# Fitting a minibinder to a plant UDP-glycosyltransferase domain

A surface rich in aromatic rings and greasy side chains poses a chemical problem: a binder must cover it closely without burying polar groups that have no partner. The target here, a UDP-glycosyltransferase domain-containing protein from rosids, presents such a surface to an 81-residue, three-helix minibinder.

Target sequence: MVAVPYPGRSHINPLMNLCKILASKNKDILITFVVTEEWLDFIGSDPKPDNILFASIPNVISSELVRAADITSFFEAILTKLEAPFVQHLDRLELPVTVIIHDTMLFWVVGVGNWRNIPVASFWPMSASMFSTIQHFAADKGVYIFPVLVYY

Starting binder: SNEVDKAQNSLKKILAIIKRILKMYQDKVAATGNQAYKTIVSILKFRRDFVKMLIDLLESIKGSSEAYKKKVVNDILNFFL

All structures and effects on binding are computed, not measured. Each round edits the binder and compares it with the reference, the best design so far.

## Round 1: Ile40Phe, Asp56Ile, Leu81Asp

Does this variant hold the target as well as the starting design?

Prediction: No, far less well. No reliable pose emerges. Originally, Ile40 rests on target Phe107 and Val110, Asp56 on Phe137, and terminal Leu81 on Arg67, Ala68, Ile71 and Phe74. Extra bulk or charge may disrupt these patches, but no single cause can be identified.

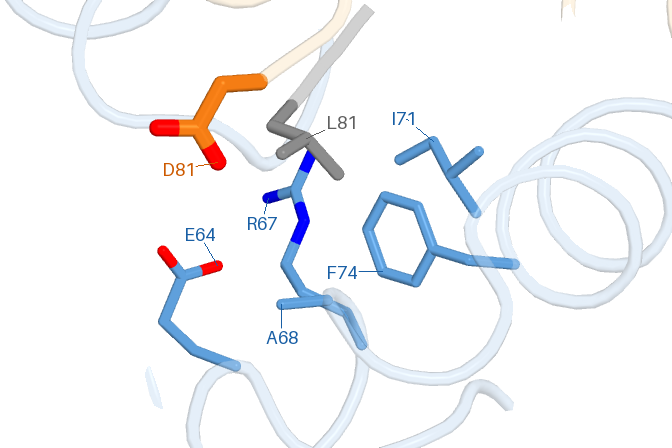
Leu81Asp near target Arg67, Ala68, Ile71 and Phe74, with the old side chain gray, the new one orange and target residues blue. In every panel, a dashed line is a polar contact in that particular model; some don't hold up in repeat predictions, and the text doesn't count them.

## Round 2: Ile40Glu, Leu54His, Asn78Gln

Would these edits be expected to raise or lower binding?

Prediction: Lower it, most likely. Glu40 keeps target Phe107 but loses Val110, His54 still meets Met130 and Ile134, and Gln78 retains the backbone hydrogen bond to Ser10. Placing polar groups against greasy partners is a plausible cost.

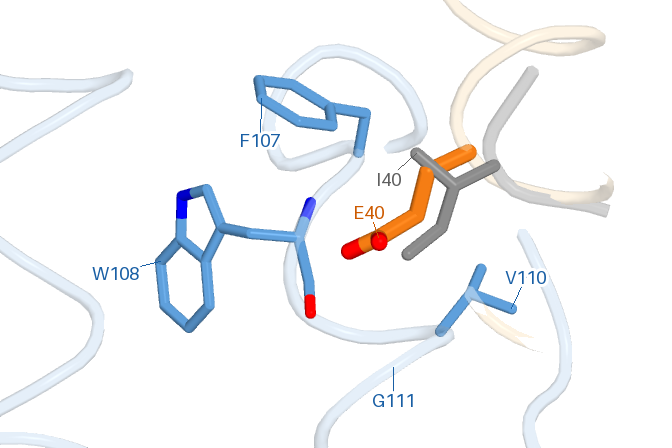
Ile40Glu beside target Phe107 and Val110.

## Round 3: Phe79Tyr

Is Phe79Tyr an upgrade for binding?

Prediction: Yes, it's an upgrade. This helix 3 ring keeps its packing against target His11, Met105 and Met130 and its backbone hydrogen bond to His11. Tyrosine adds a hydrogen bond to Trp124, which probably explains the gain. This variant becomes the reference.

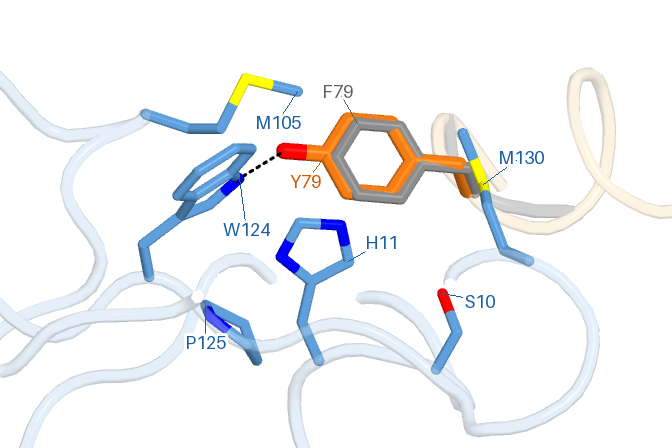
Phe79Tyr among target His11, Met105, Trp124 and Met130.

## Round 4: Phe46Arg

Does the Phe46Arg variant grip as well as the reference?

Prediction: Yes, and even better. Phe46 in helix 2 lies against target Trp124, whereas Arg46 finds no lasting partner, and binder Arg47 loses its hydrogen bond to target Thr104. The contacts do not explain the gain. Arg46 is carried forward.

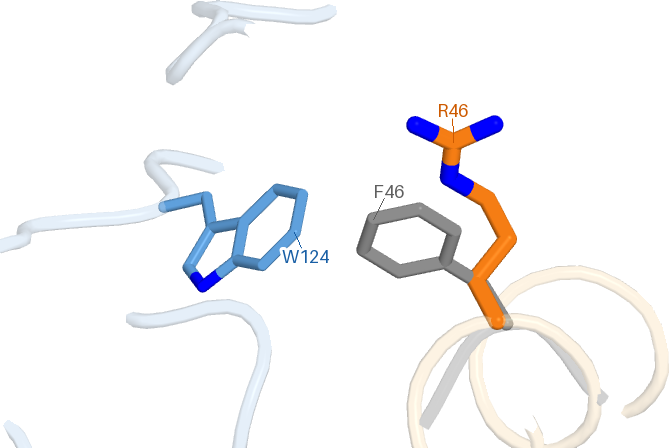
Phe46Arg near target Trp124.

## Round 5: Thr39Ile

Should Thr39Ile raise or lower binding?

Prediction: Neither; binding likely stays about the same. Both branched side chains meet target Val110 and Tyr152, suggesting that the hydroxyl matters little at this helix 2 position. Thr39 stays.

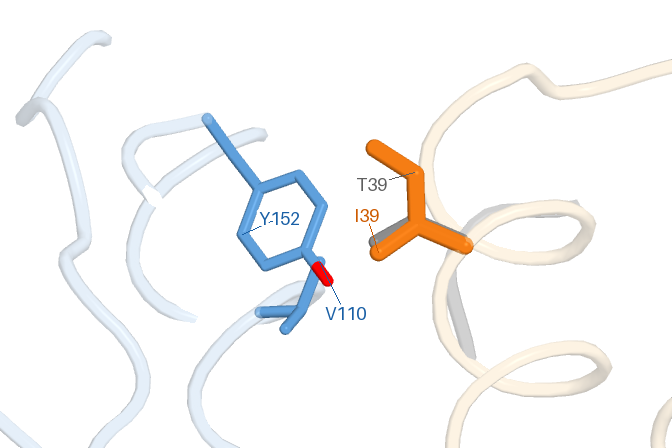
Thr39Ile beside target Val110 and Tyr152.

## Round 6: Met53Leu

Does Met53Leu improve on the reference?

Prediction: No, it's a sideways move. Leucine keeps target Phe137 but lets go of Ile134, a contact that seems dispensable at this helix 2 position. Met53 stays.

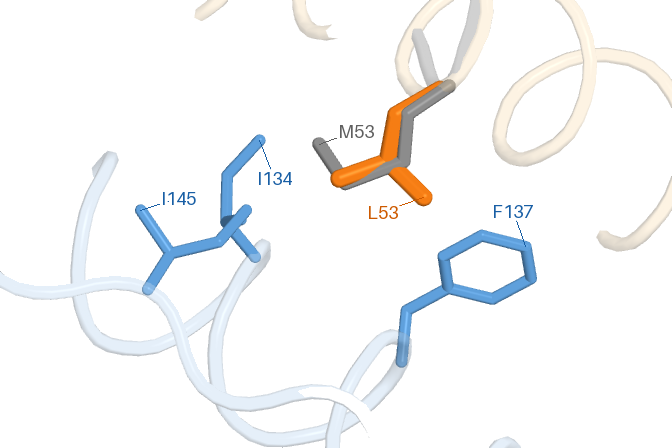
Met53Leu near target Ile134 and Phe137.

## Round 7: Ile21Val, Leu44Pro, Leu54Gln

Does this variant hold on as well as the reference?

Prediction: No, much less well. The shorter Val21 keeps target Phe107 but loses Leu79, and polar Gln54 only grazes Met130, where leucine packed. Pro44 still meets Phe107, but proline lacks a backbone NH and may distort helix 2. Any of these could contribute.

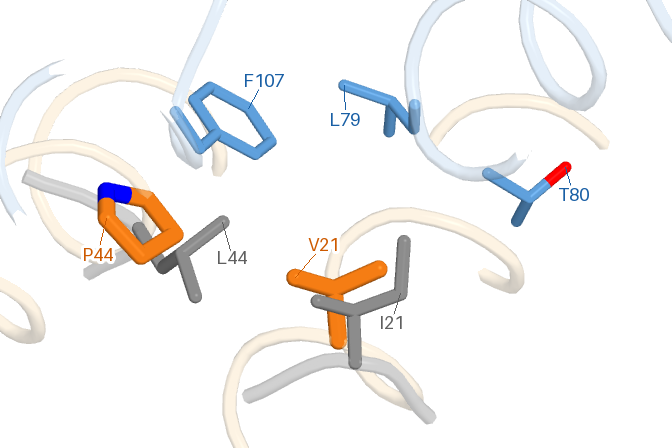
Ile21Val and Leu44Pro near target Leu79 and Phe107.

## Round 8: Ile40Leu, Asp75Thr, Leu81Phe

Which way would these edits move binding?

Prediction: Down, most likely. Leu40 adds target Gly111 to its partners, and Phe81 keeps Ile71 while gaining packing and a backbone hydrogen bond with Arg67. Thr75 loses the hydrogen bond to Ser129, and binder Thr39 shifts off target Val110 and Tyr152. The losses may outweigh the additions.

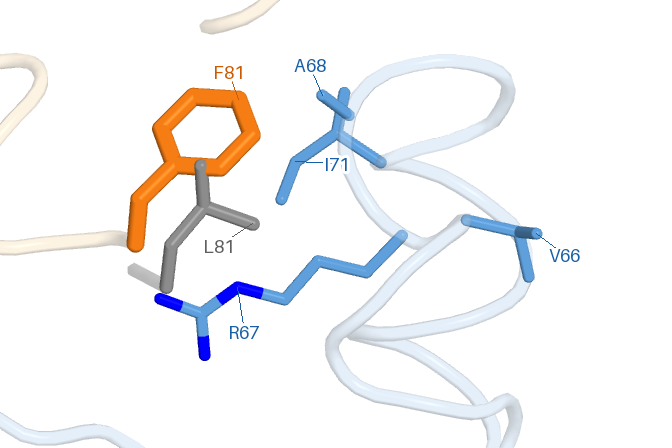
Leu81Phe near target Arg67 and Ile71.

## Round 9: Leu44Phe, Phe50Leu, Leu77Ile

Is this combination an upgrade?

Prediction: No, it's a large downgrade. Phe44 stays on target Phe107, and Ile77 gains a backbone hydrogen bond to Arg67. Leu50 keeps Trp124 but loses Met126, Met130 and Ile134, while helix 1 loses contacts with target Phe75 and Leu79. The edits' effects cannot be separated here.

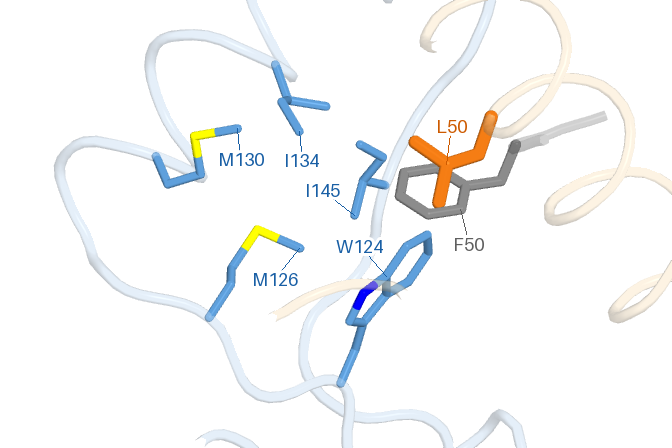
Phe50Leu among target Trp124, Met126, Met130 and Ile134.

## Round 10: Leu44Tyr, Arg46Ile, Tyr79Phe

Does this variant keep the reference's hold?

Prediction: No, it holds far less well. Ile46, like arginine, has no stable partner, and Phe79 gives up the hydrogen bond to target Trp124, reversing round 3. Tyr44 stays on target Phe107 while binder Ile21 and Tyr25 leave it, so the larger ring may also crowd its neighbors.

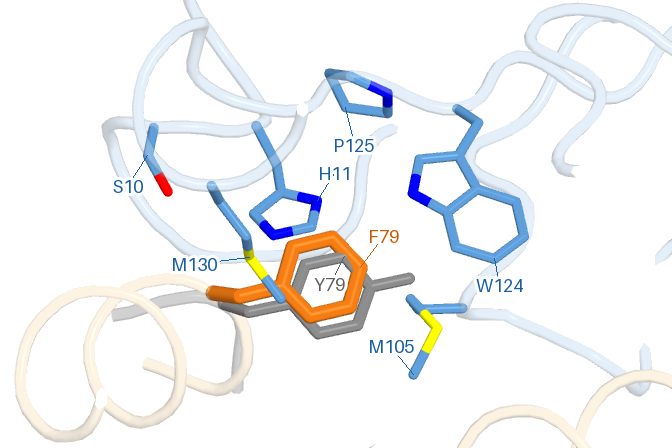
Tyr79Phe among target His11, Met105, Trp124 and Met130.

## Round 11: Asn34Arg, Leu44Phe, Asn78Ala

Would these edits strengthen or weaken binding?

Prediction: Weaken it greatly. Loop residue 34 trades a glancing contact with target Asn114 for one with Trp115, Phe44 remains on Phe107, and Ala78 keeps the backbone bond to Ser10. These contacts explain little, though a ring at position 44 again accompanies a large drop.

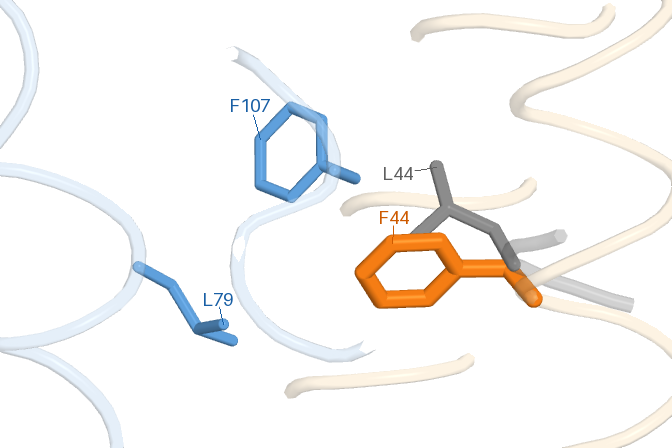
Leu44Phe near target Leu79 and Phe107.

## Round 12: Asn78Asp

Is Asn78Asp a step up?

Prediction: No, it's about level. The hydrogen bond to target Ser10 persists, as it does with glutamine and alanine, consistent with a backbone contact that needs no particular side chain. Asn78 stays.

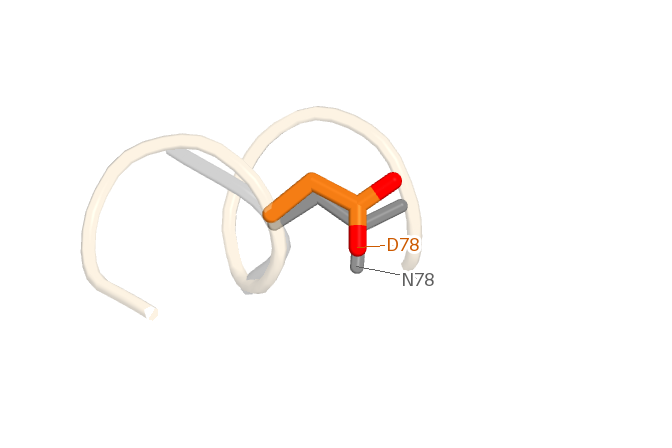
Asn78Asp, with no target residue close enough to be drawn.

## Round 13: Leu44Ile, Leu57Val, Leu81Ala

Does this variant hold the target as firmly as the reference?

Prediction: No, less firmly. The edited positions keep target Phe107, Phe137 and Ile71, respectively, and Ala81 adds a backbone bond to Arg67. However, binder Tyr25 and Ile40 lose target Phe107. Smaller or differently branched side chains may fit less snugly.

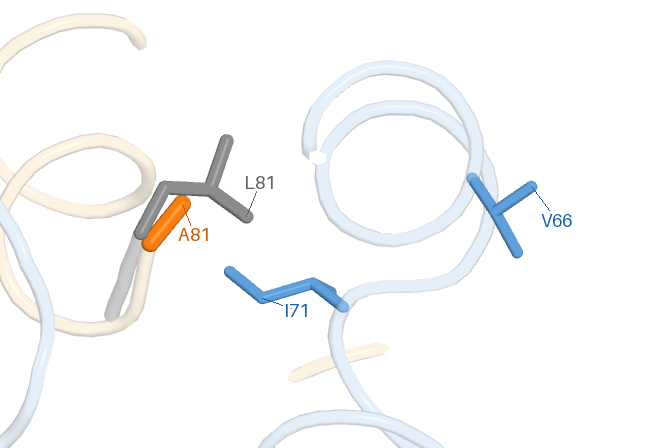
Leu81Ala near target Val66 and Ile71.

## Round 14: Tyr79Leu

Is Tyr79Leu expected to raise or lower binding?

Prediction: Lower it, most likely. Leucine keeps the backbone bond to target His11, stays on Met130 and reaches Met126. It loses the packing against His11 and Met105 and the hydrogen bond to Trp124. Together with round 3, this suggests that the pocket favors a ring bearing a hydroxyl.

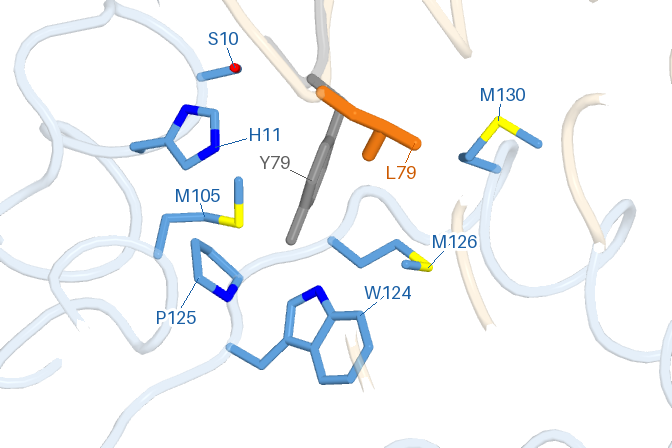
Tyr79Leu among target His11, Met105, Trp124, Met126 and Met130.

## Round 15: Ser10Asp, Arg47Met, Val51Phe

Is this trio an upgrade?

Prediction: Yes, it's an upgrade. In helix 1, where serine only brushes the target, Asp10 packs against Ile71 and makes a backbone hydrogen bond with Thr72. Met47 keeps target Trp124 and adds Phe75, Leu79 and Met105. Phe51 reaches Phe75, where valine had no regular partner.

Replacing a charge with a flexible nonpolar chain and adding a ring plausibly fills this greasy region better, though no edit can be credited alone. All three enter the reference.

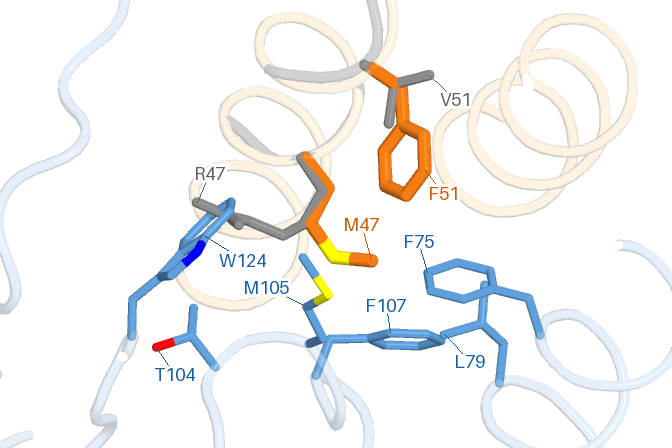
Arg47Met and Val51Phe near target Phe75, Leu79, Met105 and Trp124.

## Round 16: Phe80Met

Does the Phe80Met variant hold on as well as the reference?

Prediction: Yes, about as well. Methionine keeps target Ile71, Phe75 and the backbone bond to Tyr6. It loses Met105, but binder Phe51 and Tyr79 take up that contact, perhaps compensating. Phe80 stays.

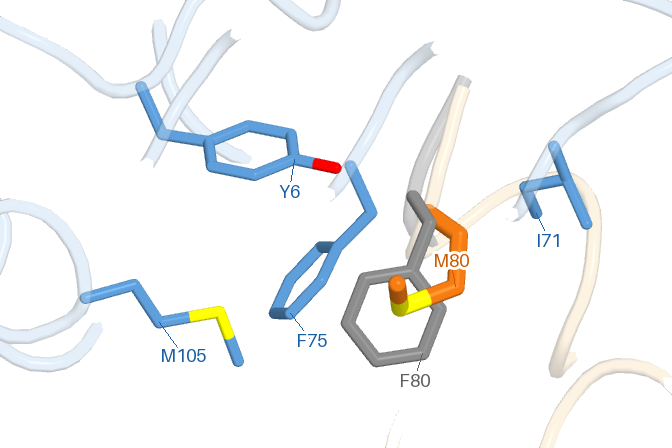
Phe80Met near target Tyr6, Ile71, Phe75 and Met105.

## Round 17: Tyr25Gln

Would Tyr25Gln raise or lower binding?

Prediction: Neither, most likely. Glutamine gives up this helix 1 contact with target Phe107, which other binder residues may cover well enough. Tyr25 stays.

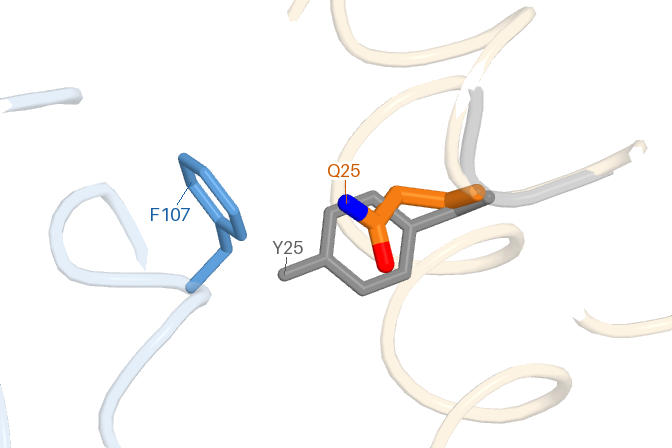
Tyr25Gln near target Phe107.

## Round 18: Phe50Leu

Is Phe50Leu alone an upgrade?

Prediction: No, it's a sideways move. Leucine keeps target Trp124 but loses Met105, Met126, Ile134 and Ile145, at surprisingly little cost. This cautions against blaming it for round 9, although the reference has since changed. Phe50 stays.

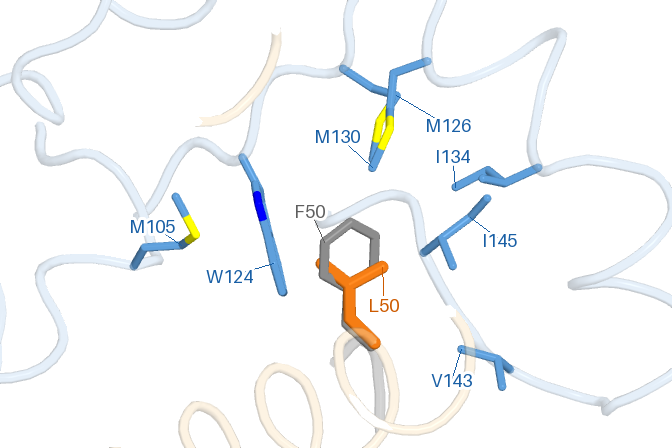
Phe50Leu among target Met105, Trp124, Met126, Ile134 and Ile145.

## The final design

The best design comes from round 15 and carries Ser10Asp, Phe46Arg, Arg47Met, Val51Phe and Phe79Tyr. It is predicted to bind far better than the start, with a confidently modelled interface.

Final binder: SNEVDKAQNDLKKILAIIKRILKMYQDKVAATGNQAYKTIVSILKRMRDFFKMLIDLLESIKGSSEAYKKKVVNDILNYFL

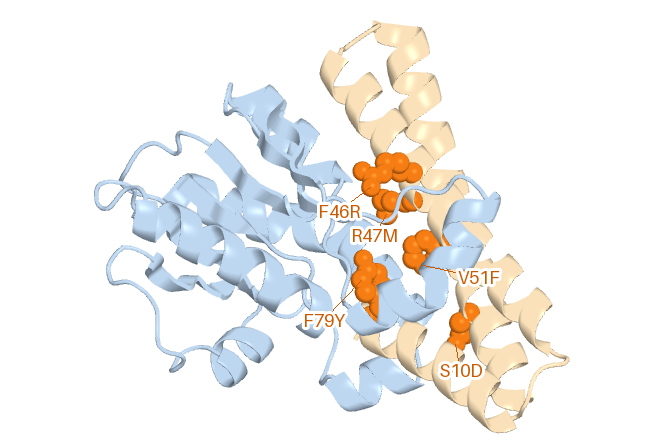
The whole final complex, with the target pale blue, the binder pale orange and side chains that differ from the start as orange spheres.

## What this target wants

The predictions favor broad nonpolar packing with well-placed hydrogen bonds. The clearest preference is tyrosine at binder position 79, bonding to target Trp124 and, in the final model, the Pro125 backbone. Met47 and Phe51, which cover target Phe75, are favored as a set with Asp10. Arginine is preferred to phenylalanine at 46, for unclear reasons.

Binder Ile21, Ile40 and Leu44 cover target Phe107, Leu54 meets Met130, Leu57 meets Phe137, and Phe80 and Leu81 meet Ile71. Among polar contacts, binder Arg20 forms a salt bridge with target Glu76, while Lys71 and Asp75 hydrogen-bond to Thr133. Binder positions 25, 39, 50, 53, 78 and 80 each tolerate the single substitution tried.

The predictions disfavor leucine at 79. Less certainly, because these edits come only in combinations, they argue against replacing Leu44, especially with a ring or proline, putting polar side chains at 40 or 54, and changing Leu81.